Point mutations in a minibinder against a Chitinophagaceae HTH domain-containing protein

Target sequence: MTTDIFDRIKRIDRLIQTKGTGTAGELAEKLCISRAQTYEYLNLMKDFGAPIKYCKYRQSYYYEEEGSFITSFINKRVLAERI

Starting binder sequence: SKEEKAVREAVRFTKEVIREVRRRAGLPTPKEVEKLIDESAKKQIKNLRKILKKMRKKDPKGKEARDFVKSFKEKISSKAYYESNIDNALEALQ

Backbone model:
């Protein structure tokens, strides 16, 4: 079974939202891919607009602005804006 | 083009997910919010075109870009993927 790019991004998105990625090496292990491939996914998500940052104290990736990835990153303001 | 069509379909899918997430959260989607959704869609289109251009430069035979587009079309036709995105986004609101 071939792992789809968007299925992997969705899993990374969930881990980033919950601050459960760990380091790049730990994330690579969770995804069963190389560290180089992990950086490629993170960079692709950033190209889609995801504000991914790394917290050295928590040793995990996080979103600088809250949101969710739906074929691109969508800021929480759009998801939950009240008038 | 095939890529342009896929871009529009992906954007439409994303808008539908946003609207459904808001509906399930009890939030109305008035015209002012639709404007925010449209602004987000314009940004998504720009980003998708840039990504596809990078893929074509990296792989001039176009296989990487075609595989990416194929993956889009499969996912945006999937009810399971649609529902999982709604669930994920609702959790992000909590």
């Amino acid at each position: 079974m071939t792992t789809d790019i968007f299925d992997r991004i969705k899993r990374i998105d969930r881990l980033i939202q919950t601050k459960g990625t760990g380091t790049a090496g730990e994330l690579a292990e969770k995804l069963c891919i190389s560290r180089a491939q992990t950086y490629e996914y993170l960079n692709l998500m950033k190209d889609f607009g995801a504000p991914i940052k790394y917290c050295k104290y928590r040793q995990s990736y996080y979103y600088e602005e809250e949101g969710s990835f739906i074929t691109s990153f969508i800021n929480k303001r759009v998801l939950a804006e009240r008038i | 083009s095939k890529e342009e069509k896929a871009v529009r379909e992906a954007v439409r899918f994303t808008k539908e997910v946003i609207r459904e997430v808001r509906r399930r959260a009890g939030l109305p989607t008035p015209k002012e919010v639709e404007k925010l959704i449209d602004e987000s869609a314009k940004k998504q289109i720009k980003n998708l075109r840039k990504i596809l251009k990078k893929m074509r430069k990296k792989d001039p035979k176009g296989k990487e870009a075609r595989d990416f587009v194929k993956s889009f079309k499969e996912k945006i036709s999937s009810k399971a993927y649609y529902e999982s995105n709604i669930d994920n986004a609702l959790e992000a609101l909590q």

Every structure and binding effect described here is a computational prediction, not a measurement.

Problem 1. The template, meaning the best design so far, is the starting binder. Is the mutant with A to V at position 65, in helix 3, a stronger binder? Solution. No, it is predicted to bind about as well. Neither residue keeps a lasting contact with the target, so the extra methyl groups apparently have nothing to engage. A65 stays.

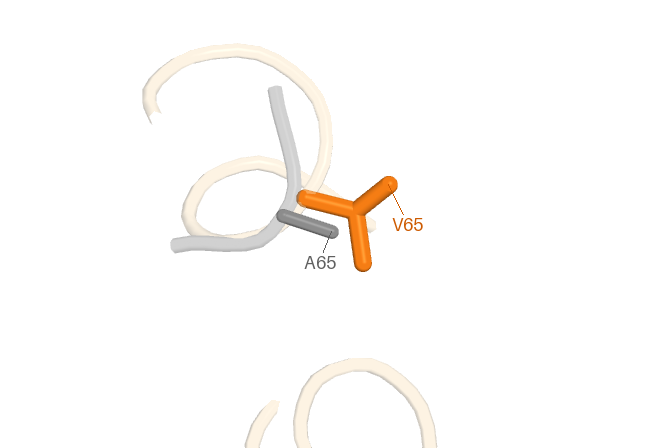
A to V at position 65, with the old side chain gray, the new one orange, and no target residue (blue in other close-ups) near enough to draw. Only one of the repeated predictions is pictured each time, with dashes for its possible hydrogen bonds; the description keeps to bonds found in a majority of the models.

Problem 2. Is E to L at position 32, in helix 2, bad news for binding? Solution. Yes, the prediction is weaker binding. Both side chains rest against target I83, and binder F72 gains contact with target T71. Leucine might seem the natural partner for isoleucine, and these contacts do not explain the decline. E32 stays.

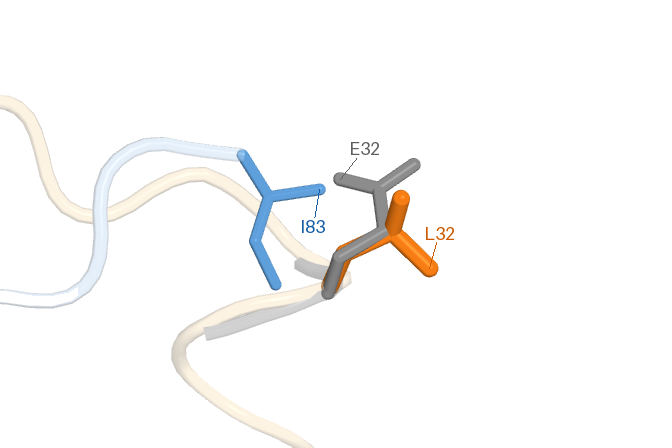
E to L at position 32, beside target I83.

Problem 3. Is binding impaired by F to M at position 72, in helix 3? Solution. Not at all; predicted binding is enhanced. Methionine lies against target F6, as phenylalanine does. Elsewhere, binder A89 meets target L79, while binder N88 loses its hydrogen bond to target D13. A slim, flexible hydrophobic chain may fit beside F6 more easily than a rigid ring. This mutant becomes the template.

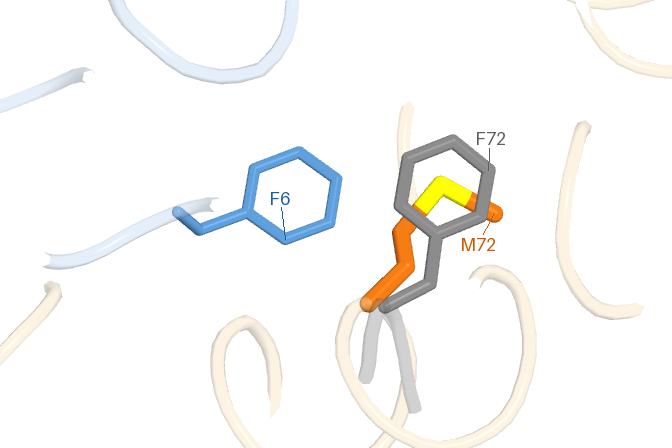
F to M at position 72, beside target F6.

Problem 4. Would A to E at position 89, in helix 4, make the binder better? Solution. Probably not; it looks far worse in the prediction. A89 sits against target L79, whereas the mutant has no reliable bound arrangement. A longer, charged side chain is probably hard to accommodate against that leucine. A89 stays.

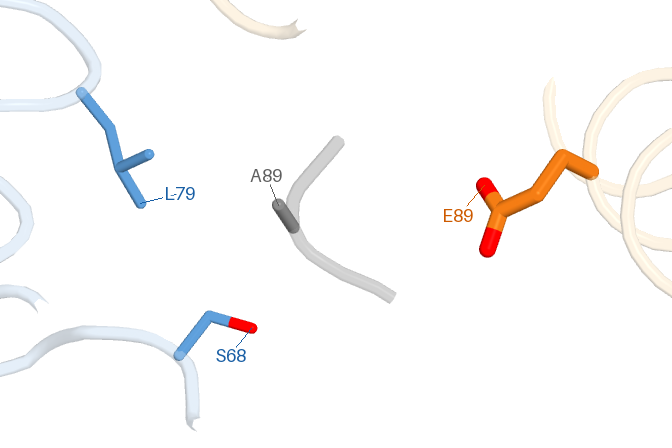
A to E at position 89, overlaid on the template's pose, with target S68 and L79.

Problem 5. Does L to Q at position 48, in helix 2, give a stronger binder? Solution. No, computed binding is about the same. Glutamine keeps leucine's contact with target F48 and adds a hydrogen bond to the backbone of target T71, while binder F68 loses touch with target I5. The new bond may only offset the cost of burying a polar group. Leucine stays.

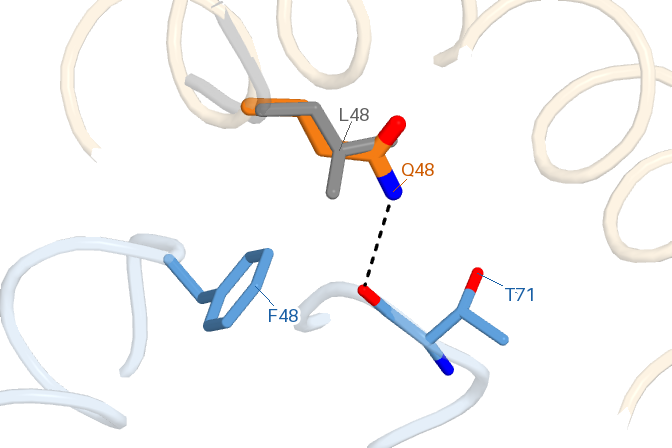
L to Q at position 48, with target F48 and T71.

Problem 6. Is S to R at position 40, in helix 2, bad news for binding? Solution. Yes, very bad news for predicted binding. Serine only grazes target I74 and V78, and with arginine the binder cannot be placed with confidence. The gap beside these hydrophobic residues probably has too little room for a long, charged chain. S40 stays.

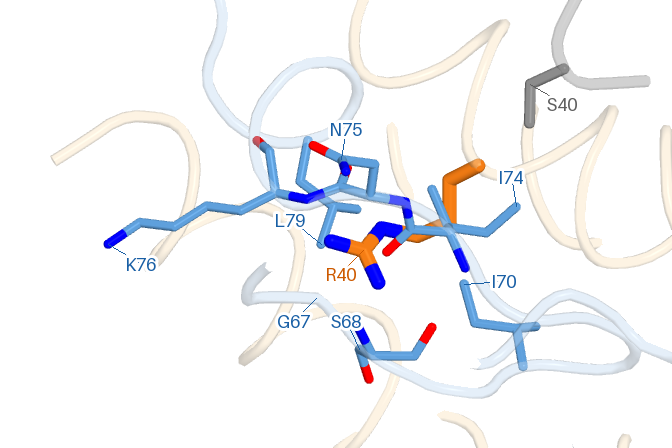
S to R at position 40, overlaid on the template's pose, with target residues including I70, I74, K76 and L79.

Problem 7. Is binding impaired by S to A at position 71, in helix 3? Solution. No, it is predicted to be preserved. Alanine still touches target F6 but lacks the hydroxyl that bonds to target D4, and binder L93 loses contact with target L79. Neither loss seems to matter much. With no clear gain, S71 stays.

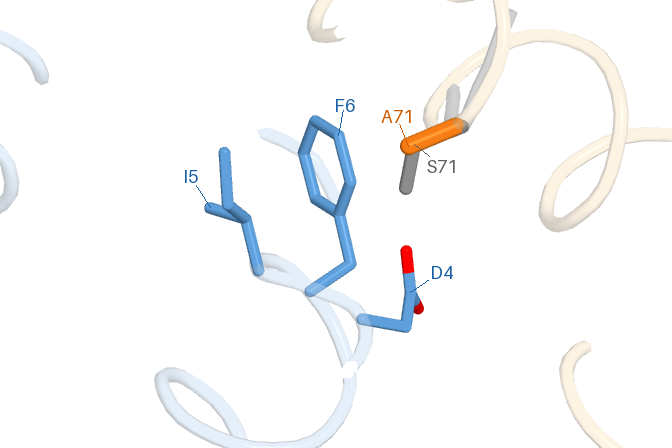
S to A at position 71, with target D4, I5 and F6.

Problem 8. Would N to R at position 47, in helix 2, improve the binder? Solution. Probably not; modelled binding looks unchanged. Asparagine touches target F48 and hydrogen-bonds to its backbone. Arginine gives up the bond but lies along both F48 and G49, apparently an even trade. N47 stays.

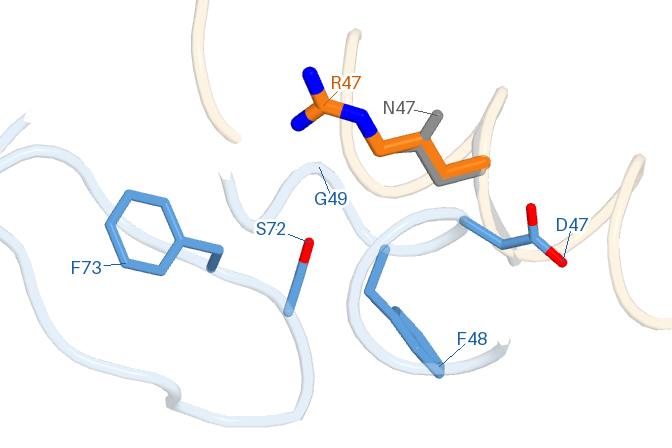
N to R at position 47, with target residues including D47, F48 and G49.

Problem 9. Is the mutant with M to W at position 72, in helix 3, a stronger binder? Solution. No, it is predicted to be weaker. Tryptophan still meets target F6, but binder A89 loses target L79, the contact that arrives with methionine. Both aromatic residues fare worse than methionine here, suggesting that bulky rings disturb the seating of the helices. M72 stays.

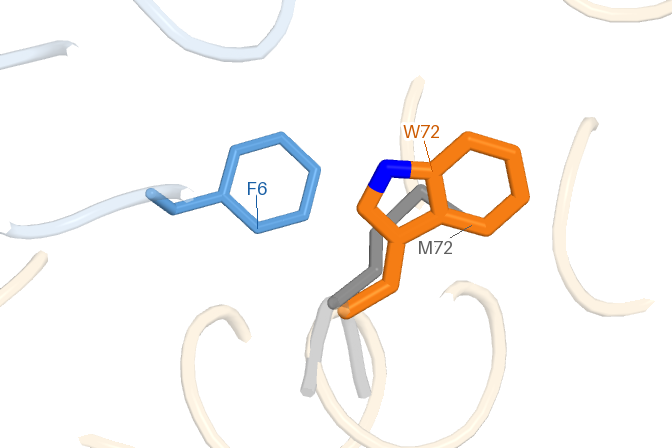
M to W at position 72, beside target F6.

Problem 10. Is F to R at position 13, in helix 1, bad news for binding? Solution. Yes, expected binding falls sharply. The phenylalanine ring covers target I70 and T71, while the arginine mutant yields no trustworthy complex. Replacing the ring with a charged group likely spoils a hydrophobic anchor on this target loop. F13 stays.

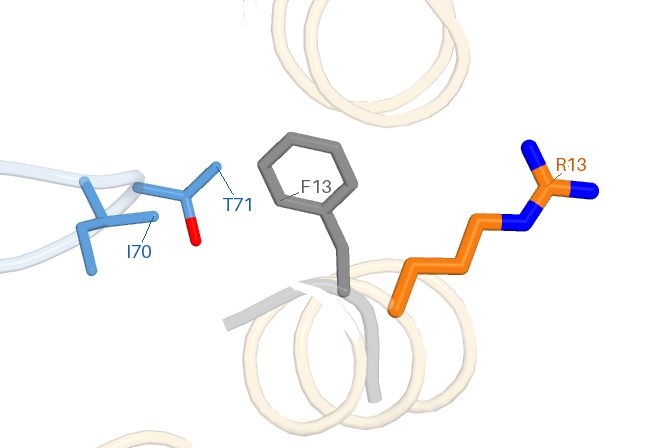
F to R at position 13, overlaid on the template's pose, with target I70 and T71.

Problem 11. Is binding impaired by L to F at position 48, in helix 2? Solution. Not at all; the prediction is that it is enhanced. The ring keeps leucine's contact with target F48 and also reaches target T71. Binder A10 now touches T71 too, binder T14 hydrogen-bonds to the T71 backbone, and binder N85 bonds to target K10. In exchange, binder R22 and Q44 lose hydrogen bonds to the target's V78 backbone and T71 respectively, and binder N47 stops resting on target F48. A broad ring probably fills this space better than leucine or glutamine. This mutant, which also carries M72, becomes the template.

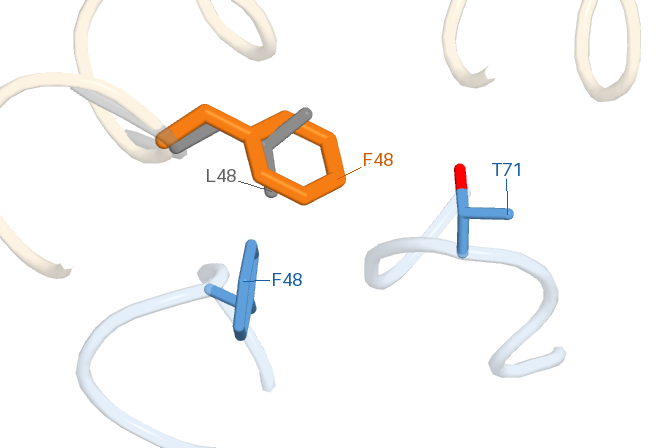
L to F at position 48, with target F48 and T71.

Problem 12. Would V to I at position 69, in helix 3, make the binder better? Solution. Probably not; computed binding looks unchanged. Neither residue engages the target consistently, and the hydrogen bond from binder N85 to target K10 disappears at little apparent cost. V69 stays.

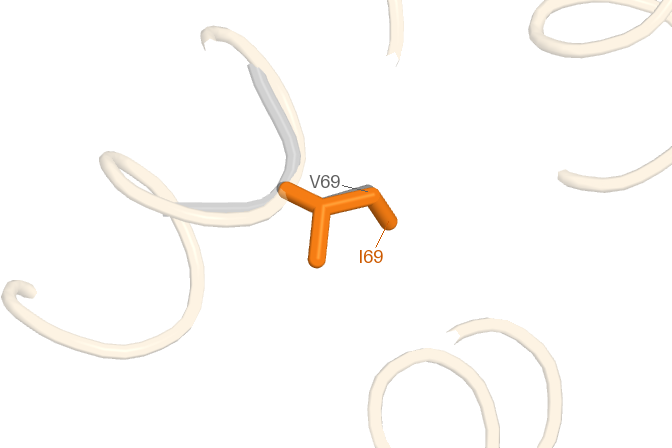
V to I at position 69, with no target residue near enough to draw.

Problem 13. Does Y to F at position 81, in helix 4, give a stronger binder? Solution. No, it is expected to bind about as well. Both rings lie against target F6 and K10. Tyrosine's hydrogen bond to the target I70 backbone goes, as does the bond from binder N85 to K10, so the hydroxyl appears dispensable. Y81 stays.

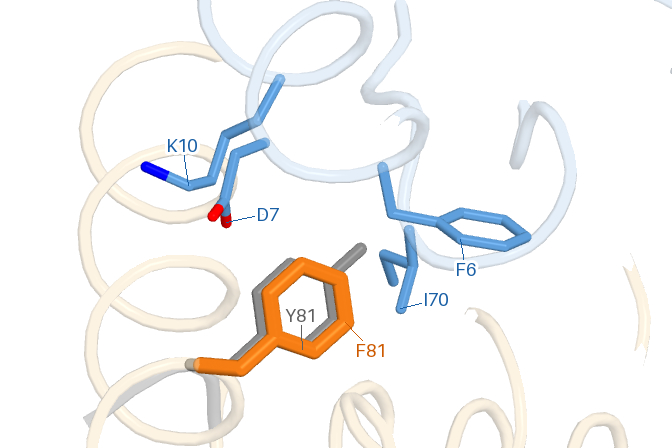
Y to F at position 81, with target F6, D7, K10 and I70.

Problem 14. Is S to Q at position 40, in helix 2, bad news for binding? Solution. Yes, predicted binding weakens. Where serine brushes target I74, glutamine presses against it and hydrogen-bonds to the target F73 backbone. However, binder A10 loses its packing and backbone hydrogen bond with target T71, and binder T14 switches its bond from the backbone of T71 to that of I70. As with arginine, size may be the trouble, here nudging helix 1 out of place. S40 stays.

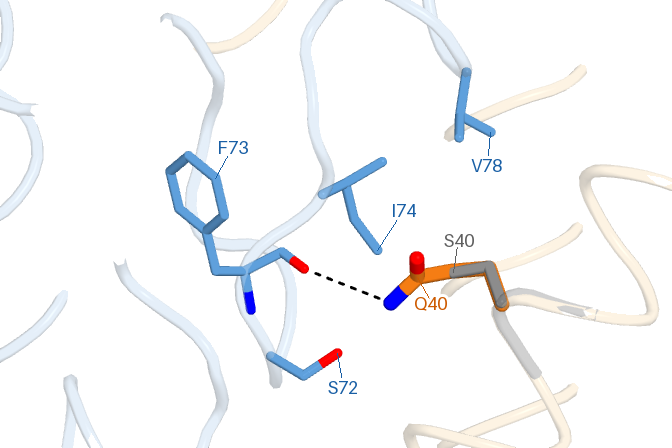
S to Q at position 40, with target S72, F73, I74 and V78.

Problem 15. Is binding impaired by K to L at position 75, in helix 3? Solution. Yes, severely, according to the prediction. Lysine lies along target D4 and F6 and forms a salt bridge with target D7; leucine keeps only F6. Binder S71 and Y81 also lose F6, and Y81 loses its bond to the target I70 backbone. This acidic patch seems to need a positive partner. K75 stays.

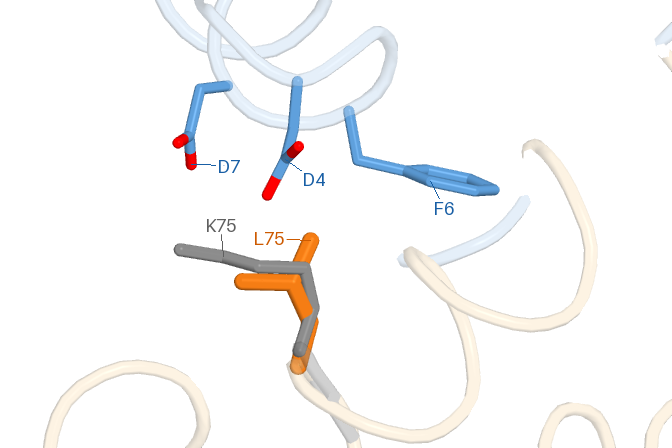
K to L at position 75, with target D4, F6 and D7.

Problem 16. Would I to F at position 76, in helix 3, improve the binder? Solution. Probably not; modelled binding looks much worse. Isoleucine only skims target T71, while phenylalanine contacts both T71 and F6, and binder N47 regains target F48. Yet binder A10 and T14 lose hydrogen bonds to T71, and binder Y81 loses its bond to target I70. The ring may wedge that loop away from its partners. I76 stays.

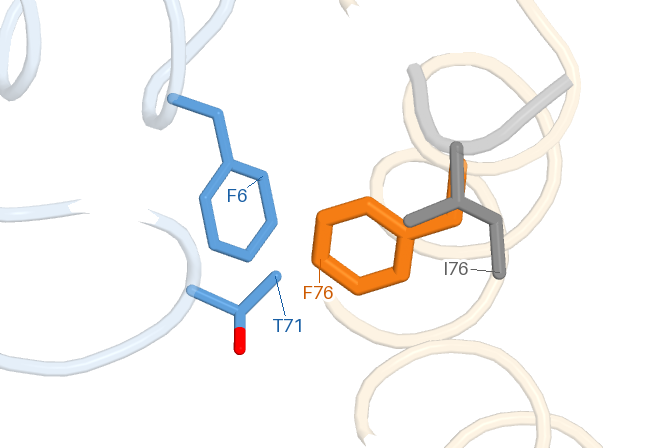
I to F at position 76, with target F6 and T71.

Problem 17. Does S to A at position 71, in helix 3, give a stronger binder now that the template has phenylalanine at 48? Solution. No, predicted binding is again about the same. Contact with target F6 remains and the hydrogen bond to target D4 goes. Binder K75 gains a salt bridge with D4, perhaps compensating, while binder Y81 loses its bond to target I70. S71 stays.

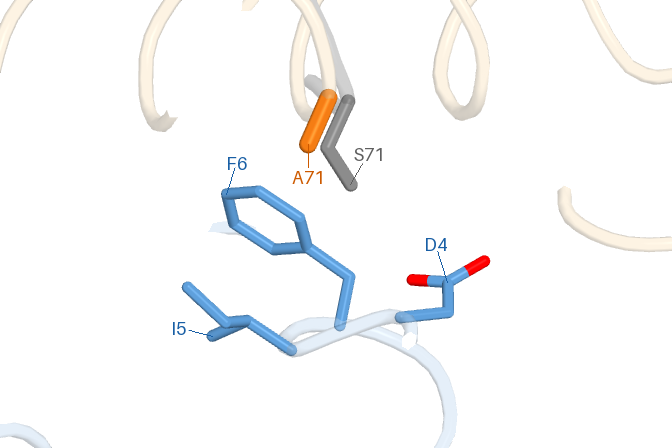
S to A at position 71, with target D4, I5 and F6.

Problem 18. Is K to Y at position 75, in helix 3, bad news for binding? Solution. Yes, the computed loss is large, and no dependable bound structure emerges. Like leucine, tyrosine cannot replace lysine's salt bridge to target D7, which supports the inference that charge matters here. Its bulk may also crowd target F6. K75 stays.

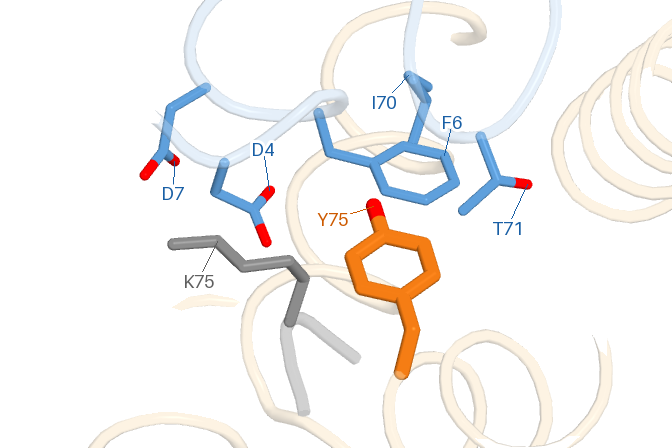
K to Y at position 75, overlaid on the template's pose, with target residues including D4, F6 and D7.

Problem 19. Is binding impaired by A to N at position 10, in helix 1? Solution. Yes, it is predicted to be greatly impaired. Alanine nestles against target T71 and hydrogen-bonds to it through its own backbone, whereas the mutant has no convincing docked position. A larger, polar side chain probably prevents that close approach. A10 stays.

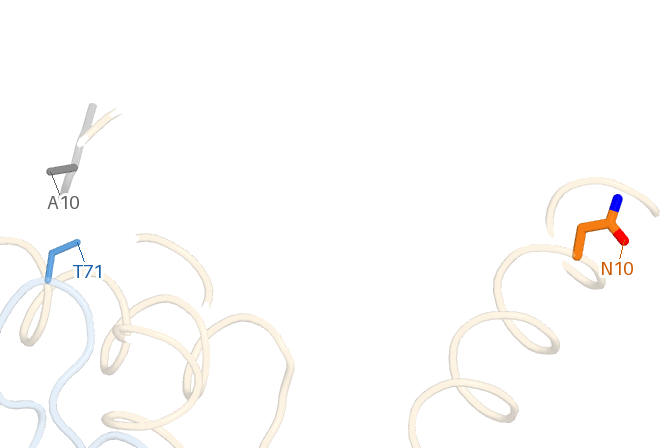
A to N at position 10, overlaid on the template's pose, with target T71.

The best design is the mutant from Problem 11, carrying F to M at position 72 and L to F at position 48. It is predicted to bind far better than the starting binder, with a confidently modelled interface.

Final binder sequence: SKEEKAVREAVRFTKEVIREVRRRAGLPTPKEVEKLIDESAKKQIKNFRKILKKMRKKDPKGKEARDFVKSMKEKISSKAYYESNIDNALEALQ

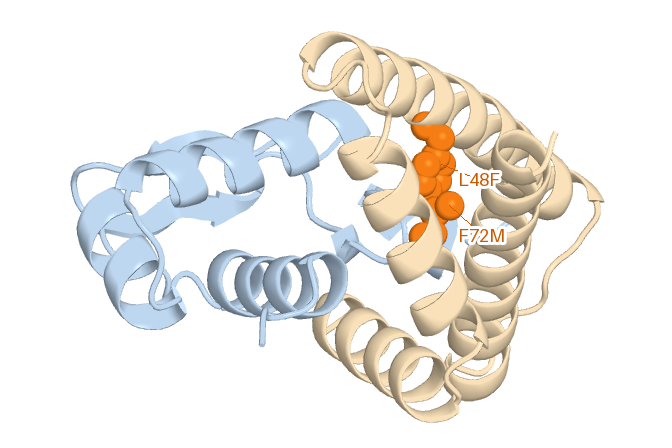
The final complex, with the target pale blue, the binder pale orange, and the side chains that differ from the start as orange spheres.

The predictions favor a binder that fits closely around the target loop at I70 and T71, with a small residue at binder position 10, a hydrophobic ring at 13, hydrogen bonding from T14, and phenylalanine at 48 spanning target T71 and F48. Around target F6, they favor flexible methionine at 72 over aromatic rings, and a positive lysine at 75 to pair with target D7. The hydroxyls at binder positions 71 and 81 appear optional.

Near the target's C-terminal end, the predictions prefer alanine to glutamate at binder position 89, against L79, and glutamate to leucine at 32, against I83. Binder I18 and L93 also cover target L79, and binder K54 pairs with target D47, though these positions are untested.

The predictions argue against charge at binder positions 13 and 89, loss of the charge at 75, and larger side chains at 10, 40 and 76. At 40 and 76, added contacts come with lost hydrogen bonds to target T71 and weaker predicted binding.